# Antibody variants against ribosome-binding factor A

The target is ribosome-binding factor A: MAKNKRVEQVAEEIKTILSNAIQFEIQDPRLGFVTLTSVNVSPDLYHANINVSVMGDDTARKDSLATLDRAKGFLRRELGQQMKLRAVPELHFHLDVTIDTRQYMDTLFNQVDEERRVNPPKLDDE

The starting Fv, with heavy (H:) and light (L:) chains each numbered sequentially: VH: QVQLVQSGAEVKKPGASVKVSCKAFGYTFTDAYIHWVRQAPGQGLEWVGWINGTKGGTRYAQKFQGRVTMTRDTSISTAYMELSRLRSDDTAVYYCARSDFIGGPGLLDYWGQGTMVTVSS VL: DIQMTQSPSSVSASVGDRVTIACQASQSISKYLNWYQQRPGKAPQLLIYKASNLQSGVPSRFSGSGSGTDFTLTINSLQPEDFATYYCQQTQSNPLTFGGGTKLEIK

The predicted pose of the binder on its target:
Amino acid sequence: MAKNKRVEQVAEEIKTILSNAIQFEIQDPRLGFVTLTSVNVSPDLYHANINVSVMGDDTARKDSLATLDRAKGFLRRELGQQMKLRAVPELHFHLDVTIDTRQYMDTLFNQVDEERRVNPPKLDDE
Amino acid sequence: QVQLVQSGAEVKKPGASVKVSCKAFGYTFTDAYIHWVRQAPGQGLEWVGWINGTKGGTRYAQKFQGRVTMTRDTSISTAYMELSRLRSDDTAVYYCARSDFIGGPGLLDYWGQGTMVTVSS
Amino acid sequence: DIQMTQSPSSVSASVGDRVTIACQASQSISKYLNWYQQRPGKAPQLLIYKASNLQSGVPSRFSGSGSGTDFTLTINSLQPEDFATYYCQQTQSNPLTFGGGTKLEIK
């Protein structure tokens, strides 16, 4: 149905926007190496369930989820600025412990030292 | 309510050092950077550098490399900027400003009142 | 280093006027440009972040636009409290740099 295709398109756009914002616009050292593995949006478009993979121990996972929860307001503003939605969905972050090591290495490659965290890379170079 | 309160005005001779403090209120000090920006009389704004509230890492503008040291004491939510080997052209108001880790790398949303540093013989 | 060029360096205008202030970066800074207002004898205050977003408490007569290298701040229907100096600032890369300022004066 057209609503399911709409939901999938919204979910993919949310995943792209949030991945970018988390990588370049959150520079909290307690945020670990995070990958958004999936986004599932409710049929009414009011809720987004976001599965995240975090490299490291249970402390790193807990701190990363806490940081993402603190950032929900900012992340919702990013969605509102970059998407044309009737209402910006509420964000729910869940830990995904099924990610393989290679995806962690790709996430690590995209994480930056303190120097790069202050200076985000160009977003539209493609 | 976020507030940054700076130490009082200083008068120094050339060759001396000055240390300005910036005490933070109303937010978690370790959730943000503190930047230092100066303004010579009648002039524009010039970025001096930043310090990471959590880790204490620093970045300085090249012009100040070797003369500036930024530190912080997380137990009293205070950042410091020390400028050594002062010259008359270091006469300026020195501001501290906050940049939250979330949503604002380099975004200076709250500023201290400024500290006038006068360097004269 | 990214140089920020503001123009004009000063402008005279009357209450009720519309004023536009330009800021140009020496290389692309995407949307990573902020605007600050500084009233005489006061610290700067944030007006606009990421080119076009109004900071909380800033009147809607202020607006910002642009991306890449060319940015503008527009003030619609000037009020007496708007006579100040305005600075742009890039946050794309270290060192952070400011424009030279635009002083807005009463005509």
């Amino acid at each position: 149905m057209a609503k399911n295709k709409r939901v999938e398109q919204v979910a993919e756009e949310i995943k792209t926007i949030l991945s970018n914002a988390i990588q370049f616009e959150i520079q909290d050292p307690r945020l670990g190496f995070v990958t958004l593995t999936s986004v599932n949006v409710s049929p009414d478009l009011y809720h987004a369930n976001i599965n995240v993979s975090v490299m490291g121990d249970d402390t790193a996972r807990k701190d990363s989820l806490a940081t993402l929860d603190r950032a929900k307001g900012f992340l919702r503003r990013e969605l509102g600025q970059q998407m044309k939605l009737r209402a910006v969905p509420e964000l729910h972050f869940h830990l995904d412990v099924t990610i393989d090591t290679r995806q962690y290495m790709d996430t690590l490659f995209n994480q930056v030292d303190e120097e790069r965290r202050v200076n985000p890379p160009k977003l539209d170079d493609e | 309510q976020v507030q940054l309160v700076q130490s009082g005005a200083e008068v120094k001779k050339p060759g001396a050092s000055v240390k300005v403090s910036c005490k933070a209120f109303g937010y978690t000090f370790t959730d943000a950077y503190i930047h230092w920006v100066r303004q010579a009389p009648g002039q524009g704004l010039e970025w001096v550098g930043w310090i990471n509230g959590t880790k204490g890492g620093t970045r300085y503008a090249q012009k100040f490399q070797g003369r500036v040291t930024m530190t912080r004491d997380t137990s009293i939510s205070t950042a410091y900027m020390e400028l050594s080997r002062l010259r008359s052209d270091d006469t300026a108001v020195y501001y501290c400003a906050r940049s939250d880790f979330i949503g604002g790398p380099g975004l200076l949303d709250y500023w201290g009142q400024g500290t006038m540093v006068t360097v004269s013989s | 280093d990214i140089q920020m060029t503001q123009s004009p360096s000063s402008v005279s205008a009357s209450v009720g006027d519309r004023v536009t202030i330009a800021c140009q970066a020496s290389q692309s800074i995407s949307k990573y440009l902020n605007w600050y207002q500084q009233r005489p004898g006061k610290a700067p205050q944030l007006l606009i972040y990421k080119a076009s977003n109004l900071q909380s408490g800033v009147p809607s007569r202020f607006s910002g636009s642009g991306s890449g290298t060319d940015f503008t701040l527009t003030i619609n229907s000037l009020q007496p409290e708007d006579f100040a100096t305005y600075y742009c600032q890039q946050t794309q890369s270290n060192p952070l740099t400011f424009g030279g300022g635009t002083k807005l004066e009463i005509k």

Every structure and binding outcome here is predicted by computation, and none has been measured.

## CDR-H2 and the light-chain loops

True or false: the H:T54Y variant is predicted to bind better than the starting antibody.

True, by a wide margin. In CDR-H2, H:T54 rests against target P29, while tyrosine reaches both P29 and R30. Its broad ring probably covers this target loop more fully. Elsewhere, H:W50 gains contact with target D125, and L:Y32 with target P121. This variant becomes the parent, the best design so far, on which further edits are made.

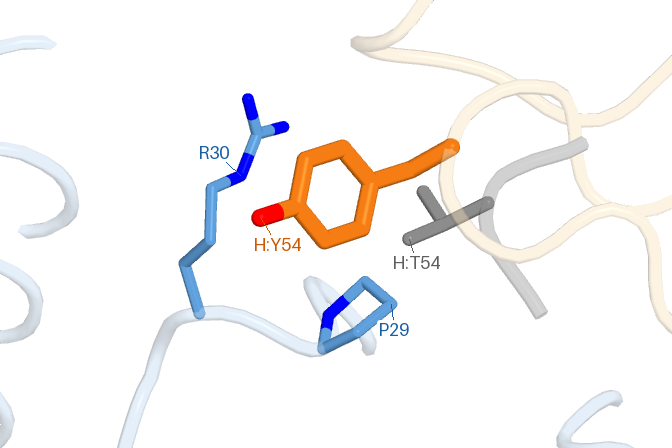
H:T54Y beside target P29 and R30, with the old side chain gray, the new one orange and target residues blue. Dashes in these pictures mark polar contacts in a single prediction; the discussion ignores those that don't recur across predictions.

What is the predicted effect of H:N52S + L:K50N on binding?

Negative, and strongly so. In the parent, H:N52 only grazes target P29, whereas L:K50 in CDR-L2 forms a salt bridge with target E78. The variant cannot be placed reliably on the target. Losing the charge pair is a plausible cause, though the two edits are not separated here.

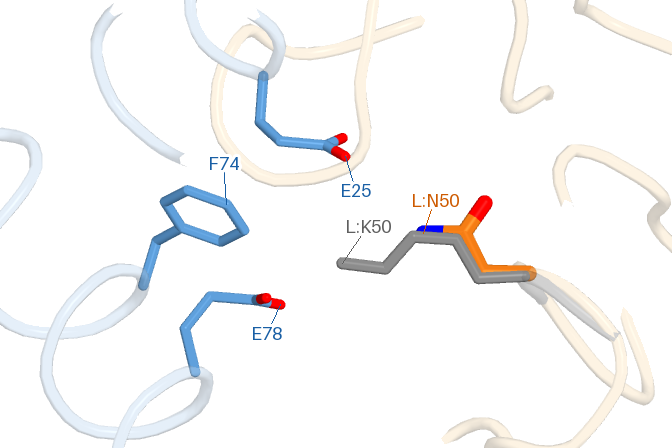
L:K50N laid onto the parent's pose, near target E25, F74 and E78.

What would you expect if H:Y54G + L:Q92Y were applied to the parent?

Expect much weaker binding. Glycine removes the ring lying against target P29 and R30, while tyrosine replaces a CDR-L3 glutamine that hydrogen-bonds to the backbone of target N119. Either loss could matter, and the modelled complex is too uncertain to tell them apart.

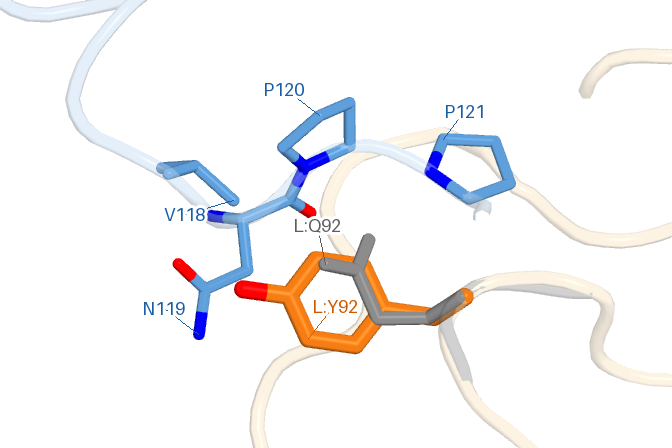
L:Q92Y overlaid on the parent's pose, beside target V118, N119, P120 and P121.

True or false: H:R59Y would outperform the parent in predicted binding.

False, the two roughly tie, and the parent stays. H:R59 in CDR-H2 only brushes target D124 and E126, and tyrosine finds no lasting contact. The contacts of H:P105 with target L123 and L:Y32 with target P121 also disappear, suggesting that these interactions near the target's C-terminus contribute little.

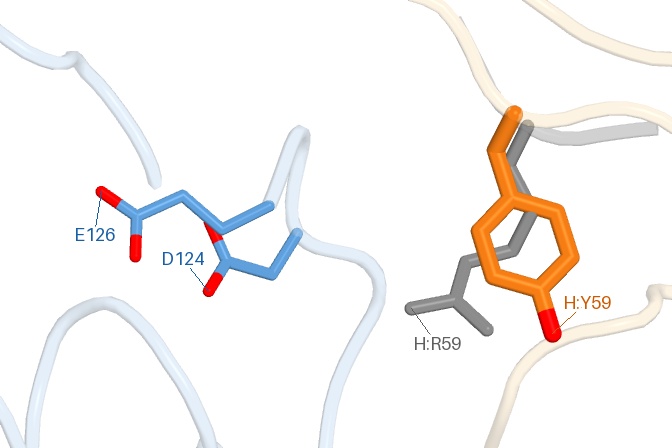
H:R59Y with target D124 and E126.

What is the modelled effect of H:W50R + H:K55Y on binding?

Negative. H:W50 lies against target L123, D124 and D125, and arginine trades that broad contact for a hydrogen bond to the D124 backbone. At H:55, tyrosine touches target P29 as lysine does. The lost tryptophan surface may explain the decline, but neither CDR-H2 edit is tested alone.

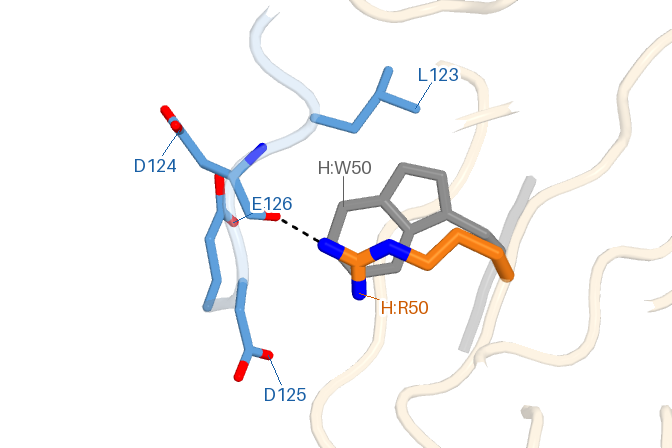
H:W50R beside target L123, D124, D125 and E126.

What would you expect from H:G103K + L:Q92K?

Expect far weaker binding than the parent's. H:G103 in CDR-H3 makes a backbone-to-backbone hydrogen bond with target E25, and L:Q92 bonds to the backbone of target N119. With both lysines present, no dependable arrangement emerges. A long side chain may not fit where glycine approaches so closely, although the light-chain edit could also contribute.

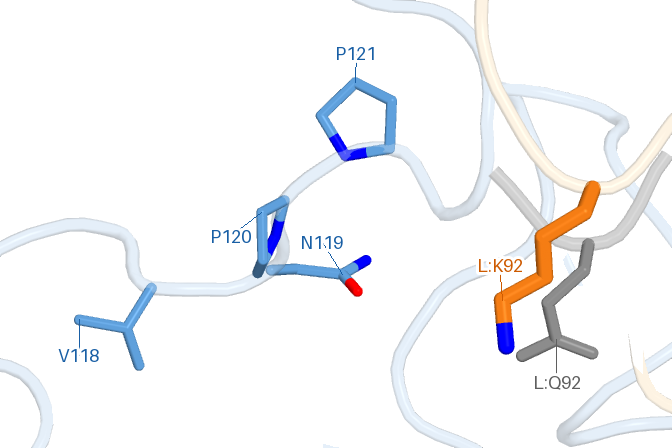
L:Q92K with target V118, N119, P120 and P121.

## Around target E25, R30 and Q81

True or false: H:K55N + L:Y32F is predicted to bind better than the parent.

True, and both edits are carried forward. H:K55 rests on target P29, which asparagine scarcely reaches. In CDR-L1, phenylalanine gives up tyrosine's hydrogen bond to target E25 and its contact with P121, and lies against E25 instead. H:W50 also loses target L123 and D124, and H:P105 loses L123. These changes, mostly losses, do not readily explain the gain.

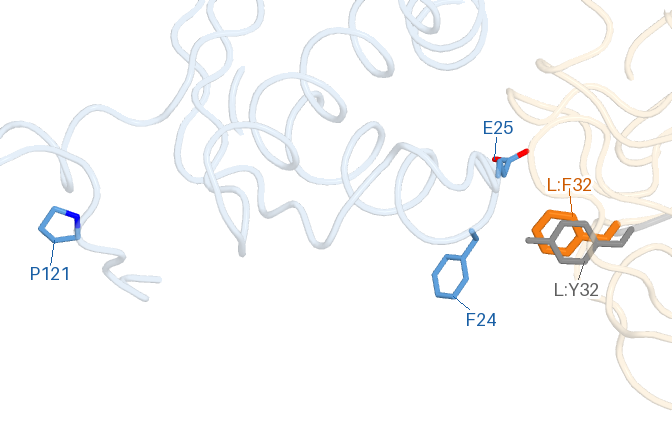
L:Y32F among target F24, E25 and P121.

How does H:D31Q affect predicted binding?

Negatively, by a large margin. H:D31 in CDR-H1 sits near the like-charged target D28 but forms a salt bridge with target R30. Neutral glutamine removes both repulsion and attraction, and the complex becomes uncertain. The salt bridge apparently matters more than the nearby repulsion.

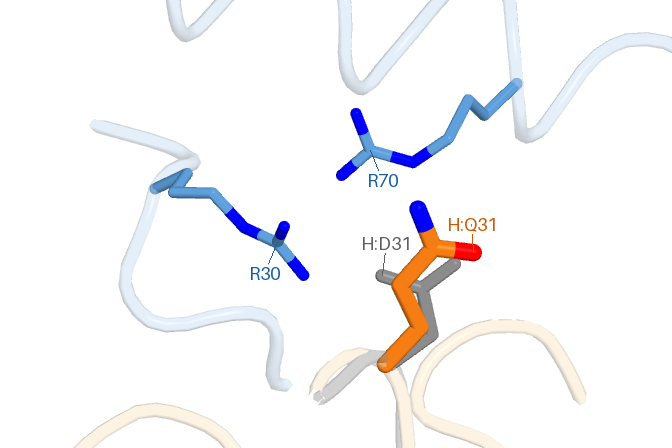
H:D31Q laid onto the parent's pose, with target R30 and R70.

What would you expect if the parent carried L:N53Q?

Expect roughly unchanged binding. Both amides hydrogen-bond to target Q81 from CDR-L2. The longer glutamine also leans against Q81, with no evident benefit, and the edit is not kept.

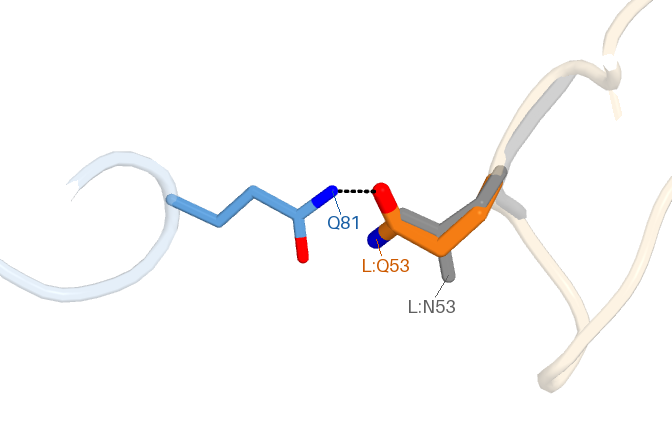
L:N53Q beside target Q81, with the parent laid onto the new pose.

## CDR-H3 and its surroundings

True or false: H:I102W would beat the parent in modelled binding.

False, it falls far behind. H:I102 nestles against target I26 and the helical residues R70, A71 and F74. Tryptophan keeps these contacts and adds target D28, while H:Y33 gains a hydrogen bond to the target's Q27 backbone. However, the backbone bond with target E25 moves from H:G103 to H:G104, and H:P105 loses E25. The bulky ring probably pushes the loop out of register.

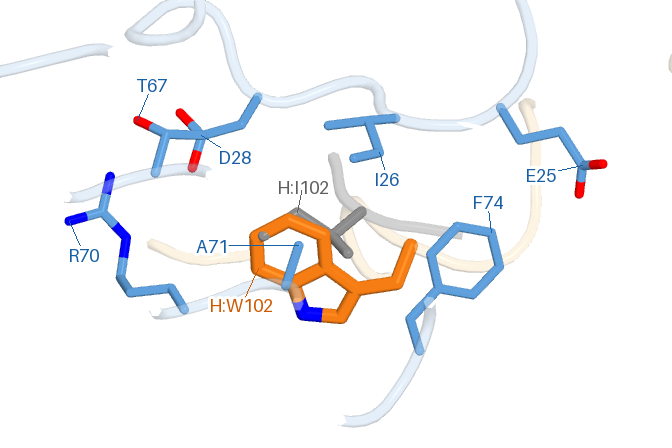
H:I102W among target E25, I26, D28, T67, R70, A71 and F74.

Which word describes the predicted effect of H:Y33W + H:F101L on binding?

Negative, severely so. In the parent, H:Y33 in CDR-H1 hydrogen-bonds to target Q27. H:F101 pairs its backbone with that of Q27 and lies along target Q27, D28 and P29. The variant has no trustworthy placement. Reshaping both aromatic residues may spoil the fit around Q27, but their individual effects are unknown.

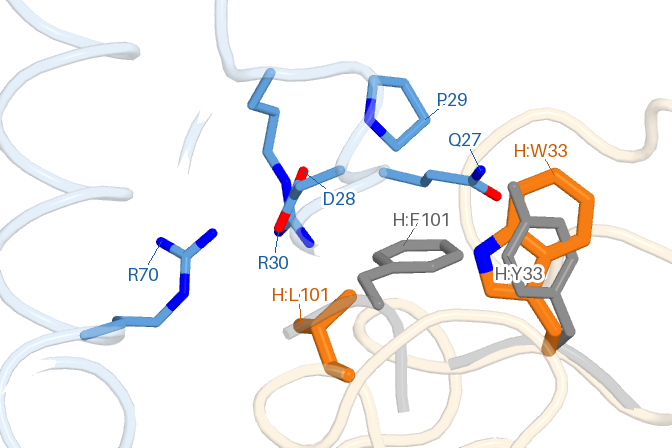
H:Y33W + H:F101L on the parent's pose, near target Q27, D28, P29, R30 and R70.

What would you expect from applying H:I102F + H:G103K?

Expect much weaker binding. Phenylalanine retains isoleucine's partners and adds target D28 and T67, while lysine loses the backbone bond to target E25 and merely skims F74. The antibody shifts, and H:P105 also loses E25. The extra contacts seem unable to offset a disturbed loop.

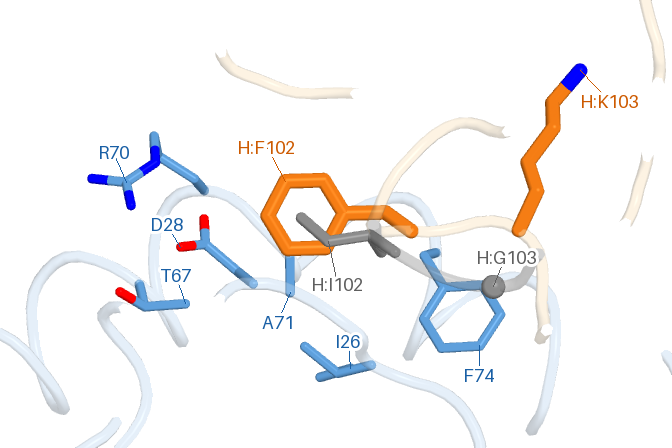
H:I102F + H:G103K near target I26, D28, T67, R70, A71 and F74, with the parent laid onto the new pose.

True or false: H:G103K alone is predicted to outperform the parent.

False, it does far worse. Replacing the glycine that bonds to the target's E25 backbone leaves no convincing complex, probably because that close approach allows little room for a side chain. This edit could be enough to account for both earlier variants containing it, though their other edits are not shown to be harmless.

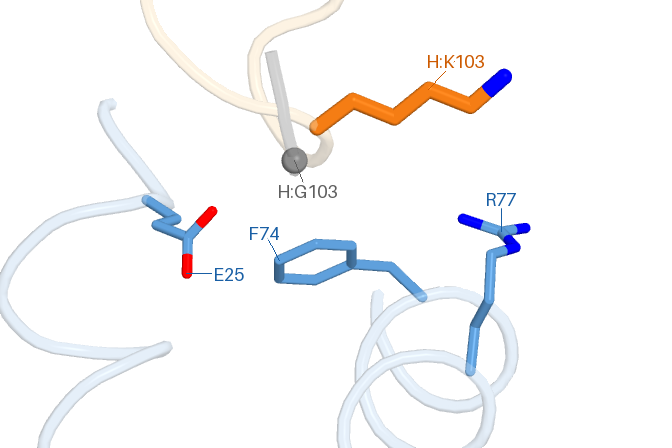
H:G103K overlaid on the parent's pose, beside target E25, F74 and R77.

What is the computed effect of H:F101D on binding?

Negative, and the drop is large. Aspartate removes the ring spanning target Q27, D28 and P29, and the antibody's position becomes uncertain. Lost surface and a new negative charge near target D28 are both likely contributors.

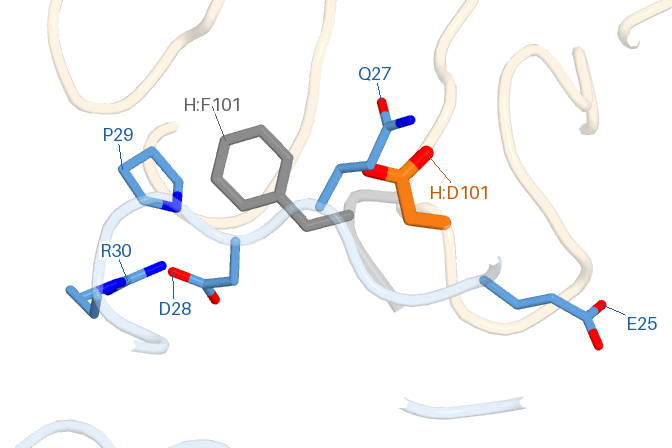
H:F101D on the parent's pose, with target E25, Q27, D28, P29 and R30.

What would you expect if H:N52S + H:G104P were introduced?

Expect stronger binding, and this variant becomes the parent. Serine drops the faint contact of H:N52 with target P29. Proline brushes target E25, as glycine does, and also F74. The antibody shifts, with H:Y33 settling against target Q27 and H:I102 leaving target I26. Proline may stiffen CDR-H3 in a useful shape, but neither edit is isolated. Since H:N52S is tolerated here, L:K50N looks the likelier cause of that earlier pair's decline.

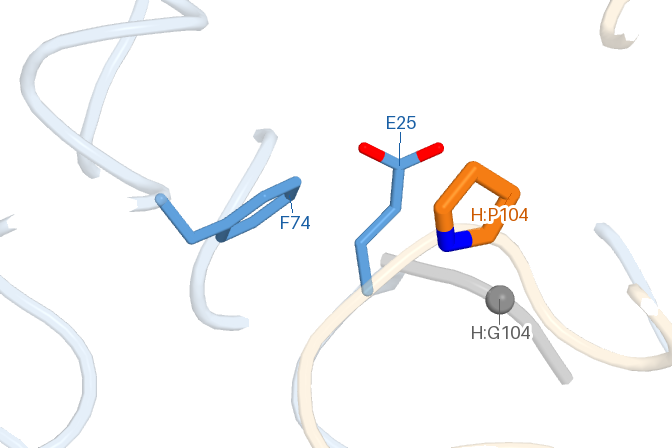
H:G104P near target E25 and F74, with the parent laid onto the new pose.

True or false: H:G106I would improve on the parent's predicted binding.

False, it is far worse. H:G106 has no stable contact with the target, and isoleucine only just reaches target Q27. Yet the antibody moves, and both H:Y33 and H:P105 lose their hold on Q27. Glycine may provide space or a backbone shape that those residues need.

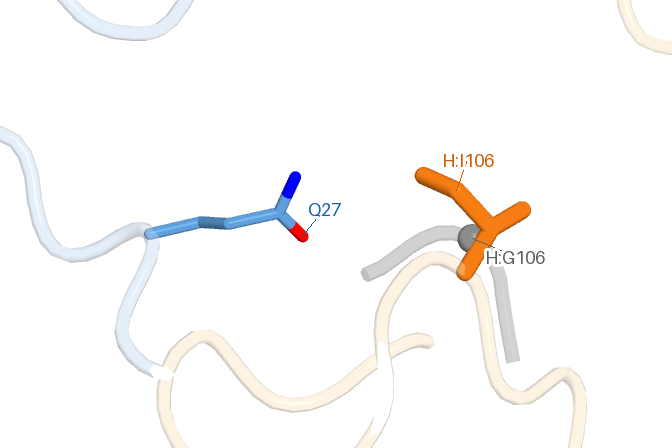
H:G106I beside target Q27, with the parent laid onto the new pose.

## The whole interface

The best design overall carries H:N52S + H:T54Y + H:K55N + H:G104P + L:Y32F and is predicted to bind far better than the start.

Its sequence: VH: QVQLVQSGAEVKKPGASVKVSCKAFGYTFTDAYIHWVRQAPGQGLEWVGWISGYNGGTRYAQKFQGRVTMTRDTSISTAYMELSRLRSDDTAVYYCARSDFIGPPGLLDYWGQGTMVTVSS VL: DIQMTQSPSSVSASVGDRVTIACQASQSISKFLNWYQQRPGKAPQLLIYKASNLQSGVPSRFSGSGSGTDFTLTINSLQPEDFATYYCQQTQSNPLTFGGGTKLEIK

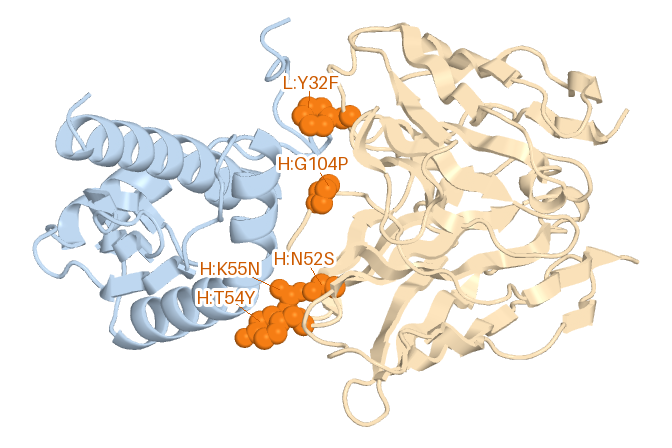
The final complex, with the target pale blue, the antibody pale orange and side chains that differ from the start as orange spheres.

The predictions favor a binder built around the target's E25 to R30 stretch. Aromatic rings suit H:54, over target P29 and R30, and H:101, along target Q27 to P29. H:Y33 and H:P105 rest against target Q27. At H:102, isoleucine suits the target helix bearing R70, A71 and F74 better than tryptophan does.

They also favor complementary charges, with H:D31 facing target R30 and L:K50 facing target E25 and E78, while framework L:Y49 hydrogen-bonds to target Q81. CDR-H3 fares best with glycine at H:103, for its backbone bond to target E25, and at H:106. Proline at H:104 is favored in combination with serine at H:52.

The changes to avoid, by these predictions, are neutralizing the salt bridges, putting an acid at H:101, and adding bulk at H:102, H:103 or H:106, even when the larger side chain touches more of the target.